# Shaping a nanobody against a bacterial peroxiredoxin

Our target is a glutathione-dependent peroxiredoxin from Alphaproteobacteria, an enzyme that reduces peroxides.

Here is its sequence: MVEIIKAGDSLPDVAVKAIVKDEIKDIKLSLLFADHSLMHPKNKKIVLFSVPGAFTPTCSAKHLPGFLTYASAFKEKKIDDIVCLSVNDPFVMKAWCDANKAGNDIIFIADGNATLSKSIGLTFDGSMYSLGERSQRFAMVLDGLKVEKLFVEKPGVFDVSSAQKVLASLV

And here is our starting nanobody: QLQLVESGGGLVQAGGSMRLSCAASGSISDYGMGWHRQAPGKQRELVAAIFGSITGYDDSVKGRFTISRDNTKNTVYLQMNSLKVEDTAVYYCARSSEDFGEPAYWGQGTQVTVSS

The two are predicted to dock like this:
Amino acid sequence: MVEIIKAGDSLPDVAVKAIVKDEIKDIKLSLLFADHSLMHPKNKKIVLFSVPGAFTPTCSAKHLPGFLTYASAFKEKKIDDIVCLSVNDPFVMKAWCDANKAGNDIIFIADGNATLSKSIGLTFDGSMYSLGERSQRFAMVLDGLKVEKLFVEKPGVFDVSSAQKVLASLV
Amino acid sequence: QLQLVESGGGLVQAGGSMRLSCAASGSISDYGMGWHRQAPGKQRELVAAIFGSITGYDDSVKGRFTISRDNTKNTVYLQMNSLKVEDTAVYYCARSSEDFGEPAYWGQGTQVTVSS
């Protein structure tokens, strides 16, 4: 059993399928989470949230809309990008991004093989709902790959990982 | 707080049928619902789940048990057919809090005893 990631740990530098400005890209996390406009790339400050599935009710009605609503407030707190992670294929994630008109505000990571979610120990077994293995609901504040804050939901709850709760933690 | 009350349990002969009901004190329509069972000396296990029109079953009950719901009555049902002695357990109804996944609310359970 993989240990659950903690604040102070780093995400693994794996390649992911990401939707960036409406385009599906294959990119390493270290490159995605760094600002390459400088002579020496600088780590980005990232808020990442994870949902059990694109198009599922709480994800579509509450979790993602919260981060869209507060996107400007995160920028005022010096967050460089907001990232959504889900165990879904890149075609489903692209469609979900488009349906929410989120392409200019949020980067989506399609963790379709659950490789990233498994590596940080934050999955659940969705087999009874024909979902297969999925990521848990959580949020992180990252400096590059380094986890500065971690907000993992208790089973069946949507509370600590909301945009409002994460934003409040950034004072 | 949401209350879940199971009924319909009792004694039944192997090969028989039984229908369990779970009455909720509030809405269930947007939530995952499930039936769990706990046999003596065993861990509680999920045997059937429903979310919207999507249903799922543990392999040990597949083809014999059917979960259904009536959202107008805030009630979830478990139809149990071809009962086996191994199905003897306390059956618990459960609801998620905000999505599918682990239960947040539990009933007190109803005993099902299958005699040979």

The site on the target combines helix residues P57, T58 and K62 with strand residues F124 and L131. Loops supply P52, T56, M128, Y129, R137 and the stretch from P155 to F158.

Every structure and outcome here is a computed prediction, untested by experiment. Numbering runs sequentially along each chain, without an antibody scheme. Mutations are always in the binder, and we compare each mutant with the baseline, the best design so far. We begin with a nanobody that cannot be placed confidently on the target.

## 1. F51L+G56H+S96T

Engineered into the starting design, F51L+G56H+S96T tightens predicted binding. A defined pose appears, with CDR2's L51 against target Y129 and its H56 against target M128. T96, in CDR3, makes no lasting contact. The CDR2 pair probably helps by covering those hydrophobic side chains, though no mutation is tested alone. This becomes our baseline.

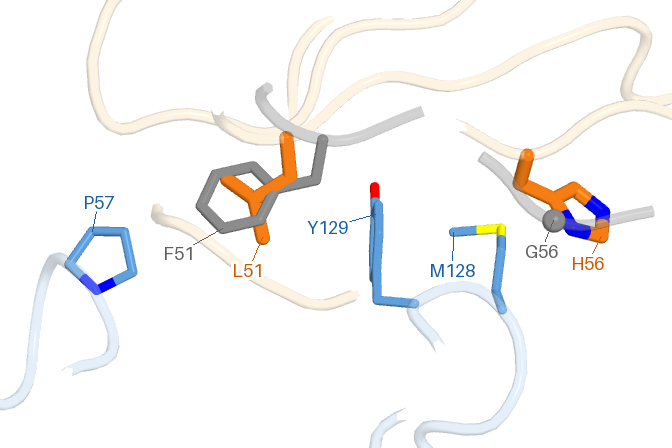
F51L and G56H appear with old side chains in gray, new ones in orange, and target P57, M128 and Y129 in blue. The close-ups each come from a single predicted structure, whose polar contacts are dashed; some don't hold up in repeat predictions, and the text doesn't count them.

## 2. L51M+S53G+H56G

The binder is altered by L51M+S53G+H56G, and its modelled grip loosens greatly. The pose is no longer reliable. Glycine removes the ring that meets target M128, while a more flexible methionine replaces the leucine on target Y129. Binder S53 has no stable contact to lose, but two new glycines may slacken CDR2. We keep the baseline.

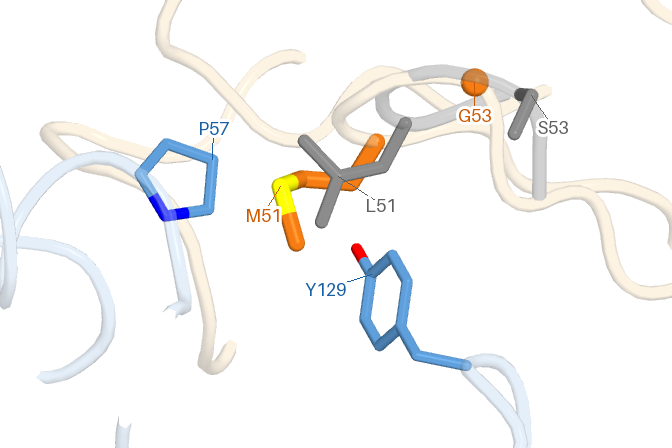
L51M and S53G are shown with target P57 and Y129.

## 3. A49L+E98H+D99M

The A49L+E98H+D99M mutant is expected to lose much of its affinity. Consider what the baseline's CDR3 does. E98 forms a salt bridge with target K62, hydrogen-bonds to T58 and lies along G156 to F158. D99 pairs with target R137 and bonds to the backbone of T58. Removing both acids plausibly explains why no clear pose survives, although enlarging binder A49 could also crowd target M128. We discard it.

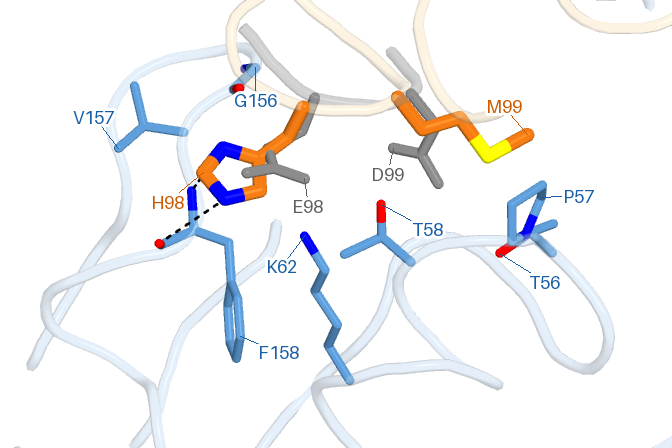
E98H and D99M are drawn with target residues including P57, T58, K62 and F158.

## 4. D30M+H56I

For predicted binding, D30M+H56I is strongly detrimental. In the baseline, CDR1's D30 rests on target P57, and H56 on target M128. Both partners are nonpolar, yet greasier replacements leave the placement uncertain, so shape may matter more than hydrophobicity. The baseline stands.

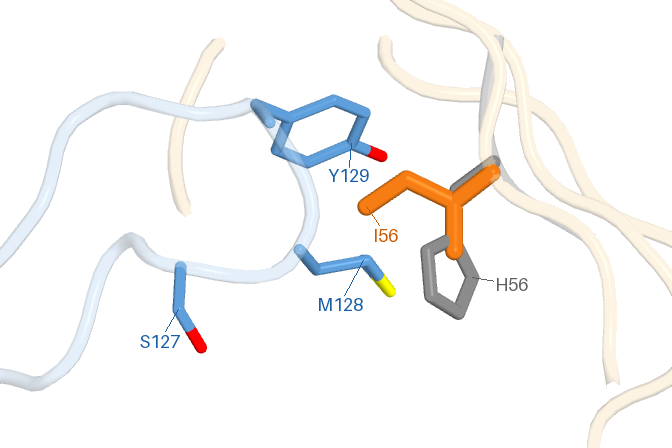
H56I is laid onto the baseline's pose, beside target S127, M128 and Y129.

## 5. Y31T+G32S

The computed outcome for Y31T+G32S, against the baseline, is a wash. Binder position 31 gives up a glancing touch on target K62. S32 packs against target Y129 and hydrogen-bonds to it, and binder L46 reaches target M128. These added contacts bring no evident benefit, and neither mutation is kept.

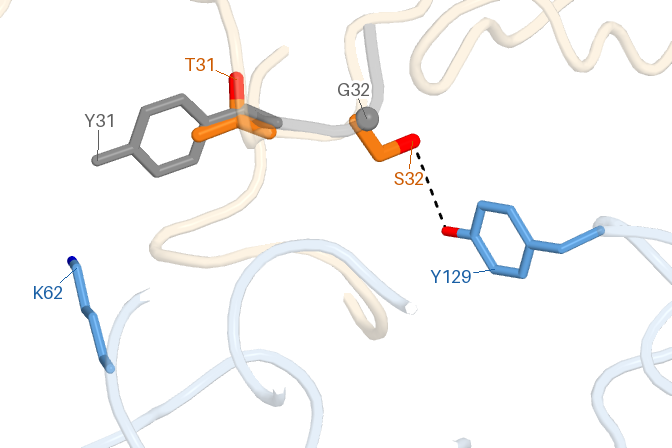
G32S and Y31T are shown with target K62 and Y129.

## 6. D99T+F100I

Built into the baseline, D99T+F100I sharply loosens predicted binding. Threonine lacks the charge that pairs with target R137. Isoleucine puts a beta-branched side chain where F100 nestles among target P52, T56, Y129 and L131. Either could explain why the pose becomes unreliable, and we keep neither.

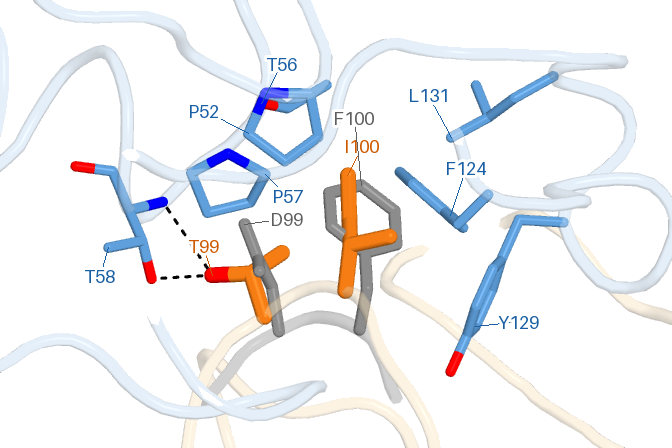
F100I and D99T appear with target residues including P52, T58, Y129 and L131.

## 7. S97K+E102P

We alter the binder by S97K+E102P, and its modelled grip tightens. Where E102 has no steady partner, P102 lies against target P155. K97 only grazes target G156, much as serine does, and binder D99 gains a backbone hydrogen bond to target T58. Proline may both add packing and stiffen CDR3, though we cannot separate it from the lysine. Both enter the baseline.

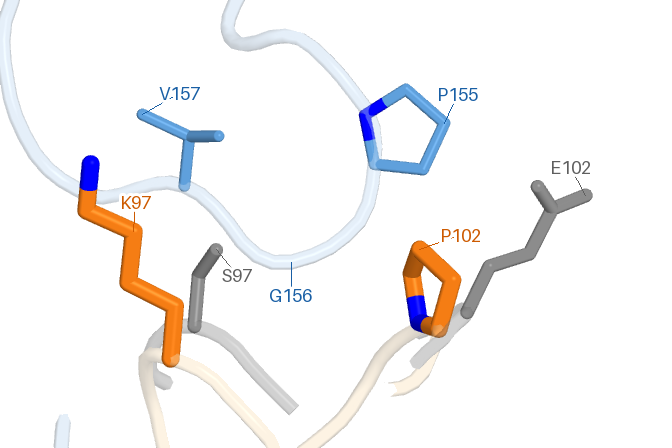
S97K and E102P are shown with target P155, G156 and V157.

## 8. Y31S+L51N+D99P

The Y31S+L51N+D99P mutant is predicted to lose affinity heavily. No dependable pose remains. Proline has neither the carboxylate nor the backbone NH of D99, so it probably disrupts the bonding to target T58 and R137. Asparagine also puts a polar group where leucine covers target Y129, while Y31 has little contact to lose. The baseline is unchanged.

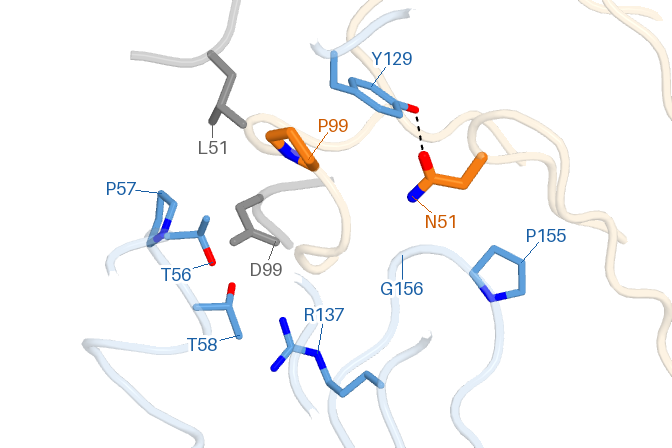
D99P and L51N are drawn with target residues including P57, T58, Y129 and R137.

## 9. E98D+P102R

For modelled binding, E98D+P102R is very damaging. The binder still docks, and D98 still follows target G156 to F158, but the links to target T58 and K62 vanish. Aspartate keeps the charge and is one carbon shorter, so reach appears to matter. R102 also abandons target P155, which may share the blame. We drop both.

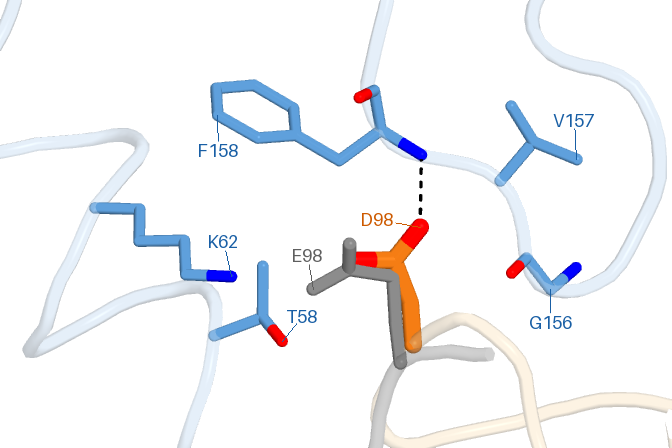
E98D is shown with target T58, K62 and G156 to F158.

## 10. Y31R+F100L

The predicted outcome for Y31R+F100L, relative to the baseline, is a gain. L100 retains target P52, Y129 and L131 but leaves T56. Binder A49 picks up target Y129, and E98 slips off target V157. R31 sits near target K62, a normally unfavorable meeting of like charges. Leucine may fit the hydrophobic patch better, but the contacts don't really explain this result. Both mutations carry forward.

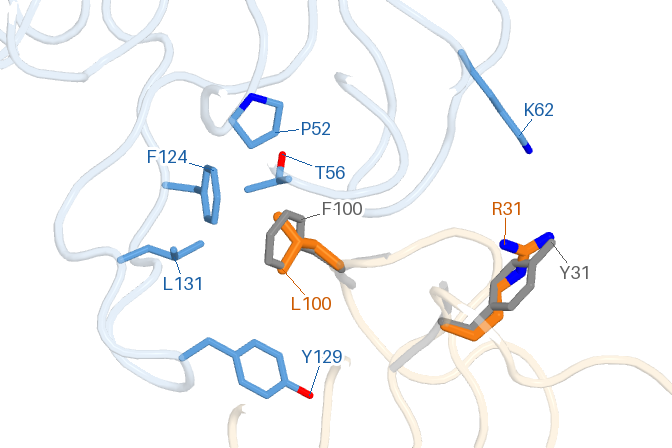
F100L and Y31R appear with target residues including P52, K62, Y129 and L131.

## 11. R31N+K97R

Introduced into the baseline, R31N+K97R roughly preserves predicted binding. N31 removes the positive charge near target K62 and finds no regular partner, while R97 brushes target G156 just as lysine does. Neither side chain seems to carry much of the interface. We stay with R31 and K97.

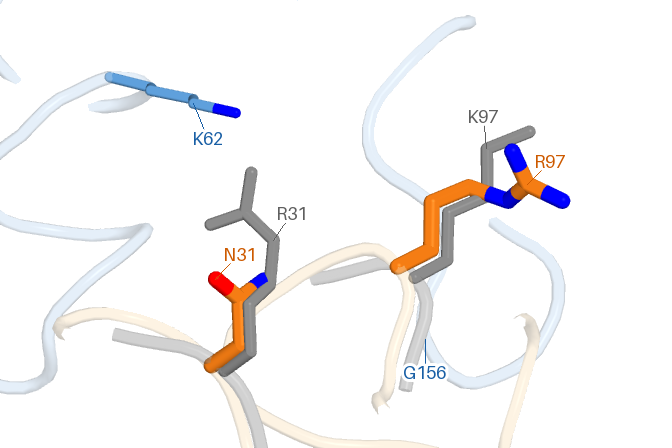
K97R and R31N are shown with target K62 and G156.

## 12. L51H+G101P

The binder is changed by L51H+G101P, and its computed grip weakens drastically. It has no convincing placement. Histidine brings a polar ring to leucine's seat on target Y129. G101 only skims target G156, but proline there may forbid a backbone shape that CDR3 needs. Neither is retained.

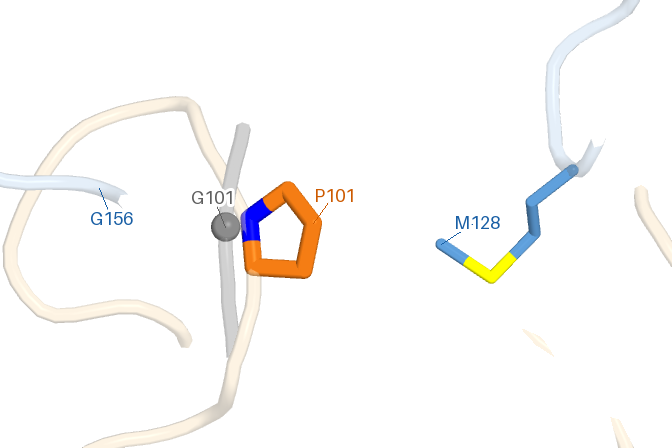
G101P is laid onto the baseline's pose, with target M128 and G156.

## 13. I54F+L100Y

The I54F+L100Y mutant is expected to suffer a large drop in affinity. In the baseline, I54 and L100 both press on target Y129, and L100 also meets P52 and L131. With two larger aromatics the pose is unresolved, perhaps through crowding or a buried hydroxyl. Ring size at 100 is unlikely to be the whole story, since earlier baselines dock with phenylalanine there. We keep the baseline.

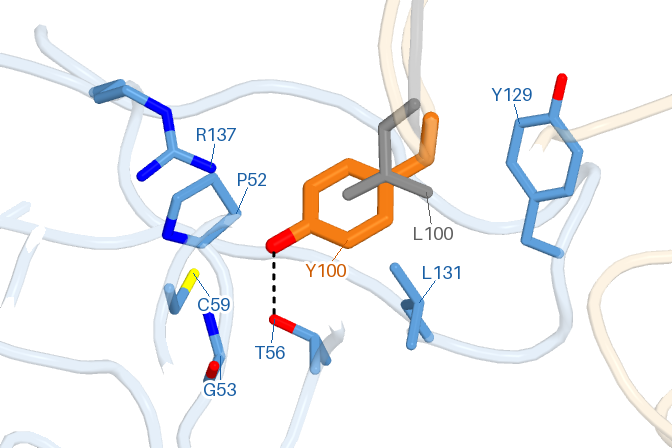
L100Y is drawn with target residues including P52, T56, Y129 and L131.

## 14. E98D+D99S

For predicted binding, E98D+D99S is severely detrimental. Again D98 misses target K62. S99 touches target T58 and makes a backbone bond with G156, but loses aspartate's hydrogen bonds to T58 and its contact with P57. New packing, of binder L51 on target P57 and L100 on target F124, apparently cannot compensate. We set this mutant aside.

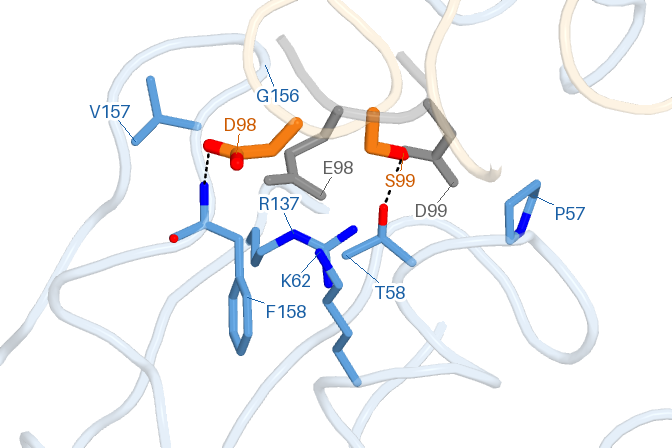
E98D and D99S appear with target residues including P57, T58, K62 and G156.

## 15. G32D+E98A

Measured against the baseline's prediction, the computed outcome for G32D+E98A is a loss. A98 offers only a backbone bond to target G156, giving up T58, K62 and F158. Meanwhile D32 hydrogen-bonds to target Y129, and binder D99 recovers a salt bridge with target R137 that the current baseline lacks. These may cushion the loss, which is milder than in either E98D mutant. The baseline holds.

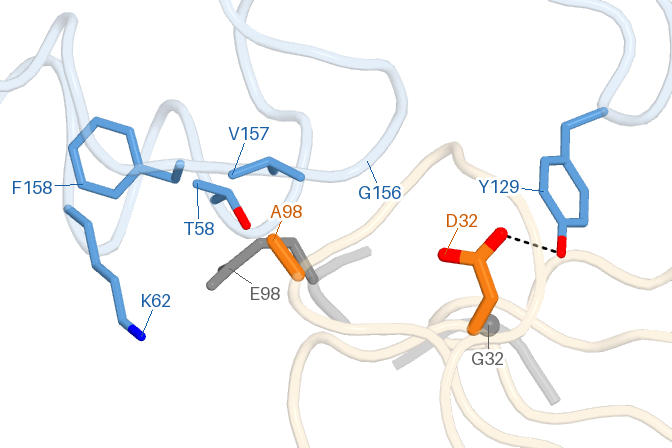
E98A and G32D are shown with target T58, K62, Y129 and G156 to F158.

## 16. D30E+R31G

Engineered into the baseline, D30E+R31G greatly loosens predicted binding. D30's packing on target P57 gives way to E30's faint touches on P57, A61 and K62, and G31 has no consistent contact. Since position 31 accepts several side chains, suspicion falls on the longer acid, although glycine could also destabilize CDR1. We keep neither.

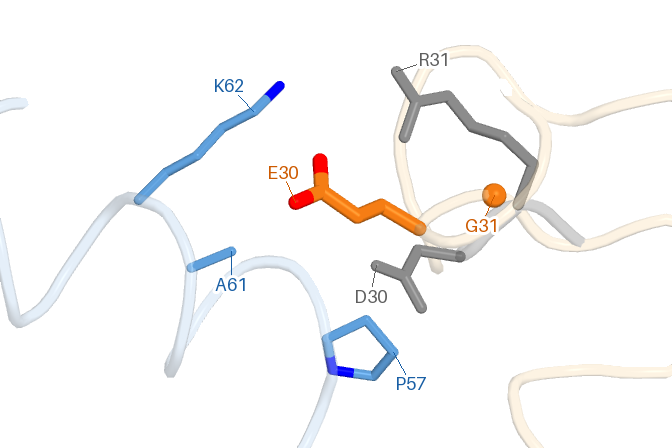
D30E and R31G are shown with target P57, A61 and K62.

## What this target wants

Our best design is mutant 10, carrying Y31R+F51L+G56H+S96T+S97K+F100L+E102P. It has a confidently modelled interface and is predicted to bind far better than the start.

Here is its sequence: QLQLVESGGGLVQAGGSMRLSCAASGSISDRGMGWHRQAPGKQRELVAAILGSITHYDDSVKGRFTISRDNTKNTVYLQMNSLKVEDTAVYYCARTKEDLGPPAYWGQGTQVTVSS

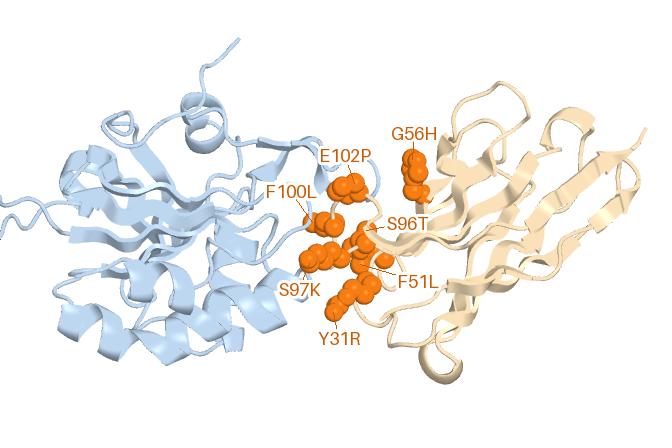
The final complex shows the target in pale blue, the binder in pale orange, and side chains that differ from the start as orange spheres.

The predictions favor a CDR3 with two acids followed by nonpolar packing. Glutamate at 98 reaches target T58 and K62, and aspartate at 99 hydrogen-bonds to T58. Leucine at 100 meets target P52, Y129 and L131, and proline at 102 lies on P155.

They also favor aliphatic CDR2 side chains, A49, L51 and I54, around target Y129, with H56 on target M128 and CDR1's short D30 on target P57. Binder positions 31 and 97 look more forgiving.

The predictions argue against shortening or neutralizing E98, replacing D99 or D30, making position 51 polar, adding bulk around target Y129, or putting proline at 101. Because every mutant combines mutations, each of these single-position preferences remains an inference.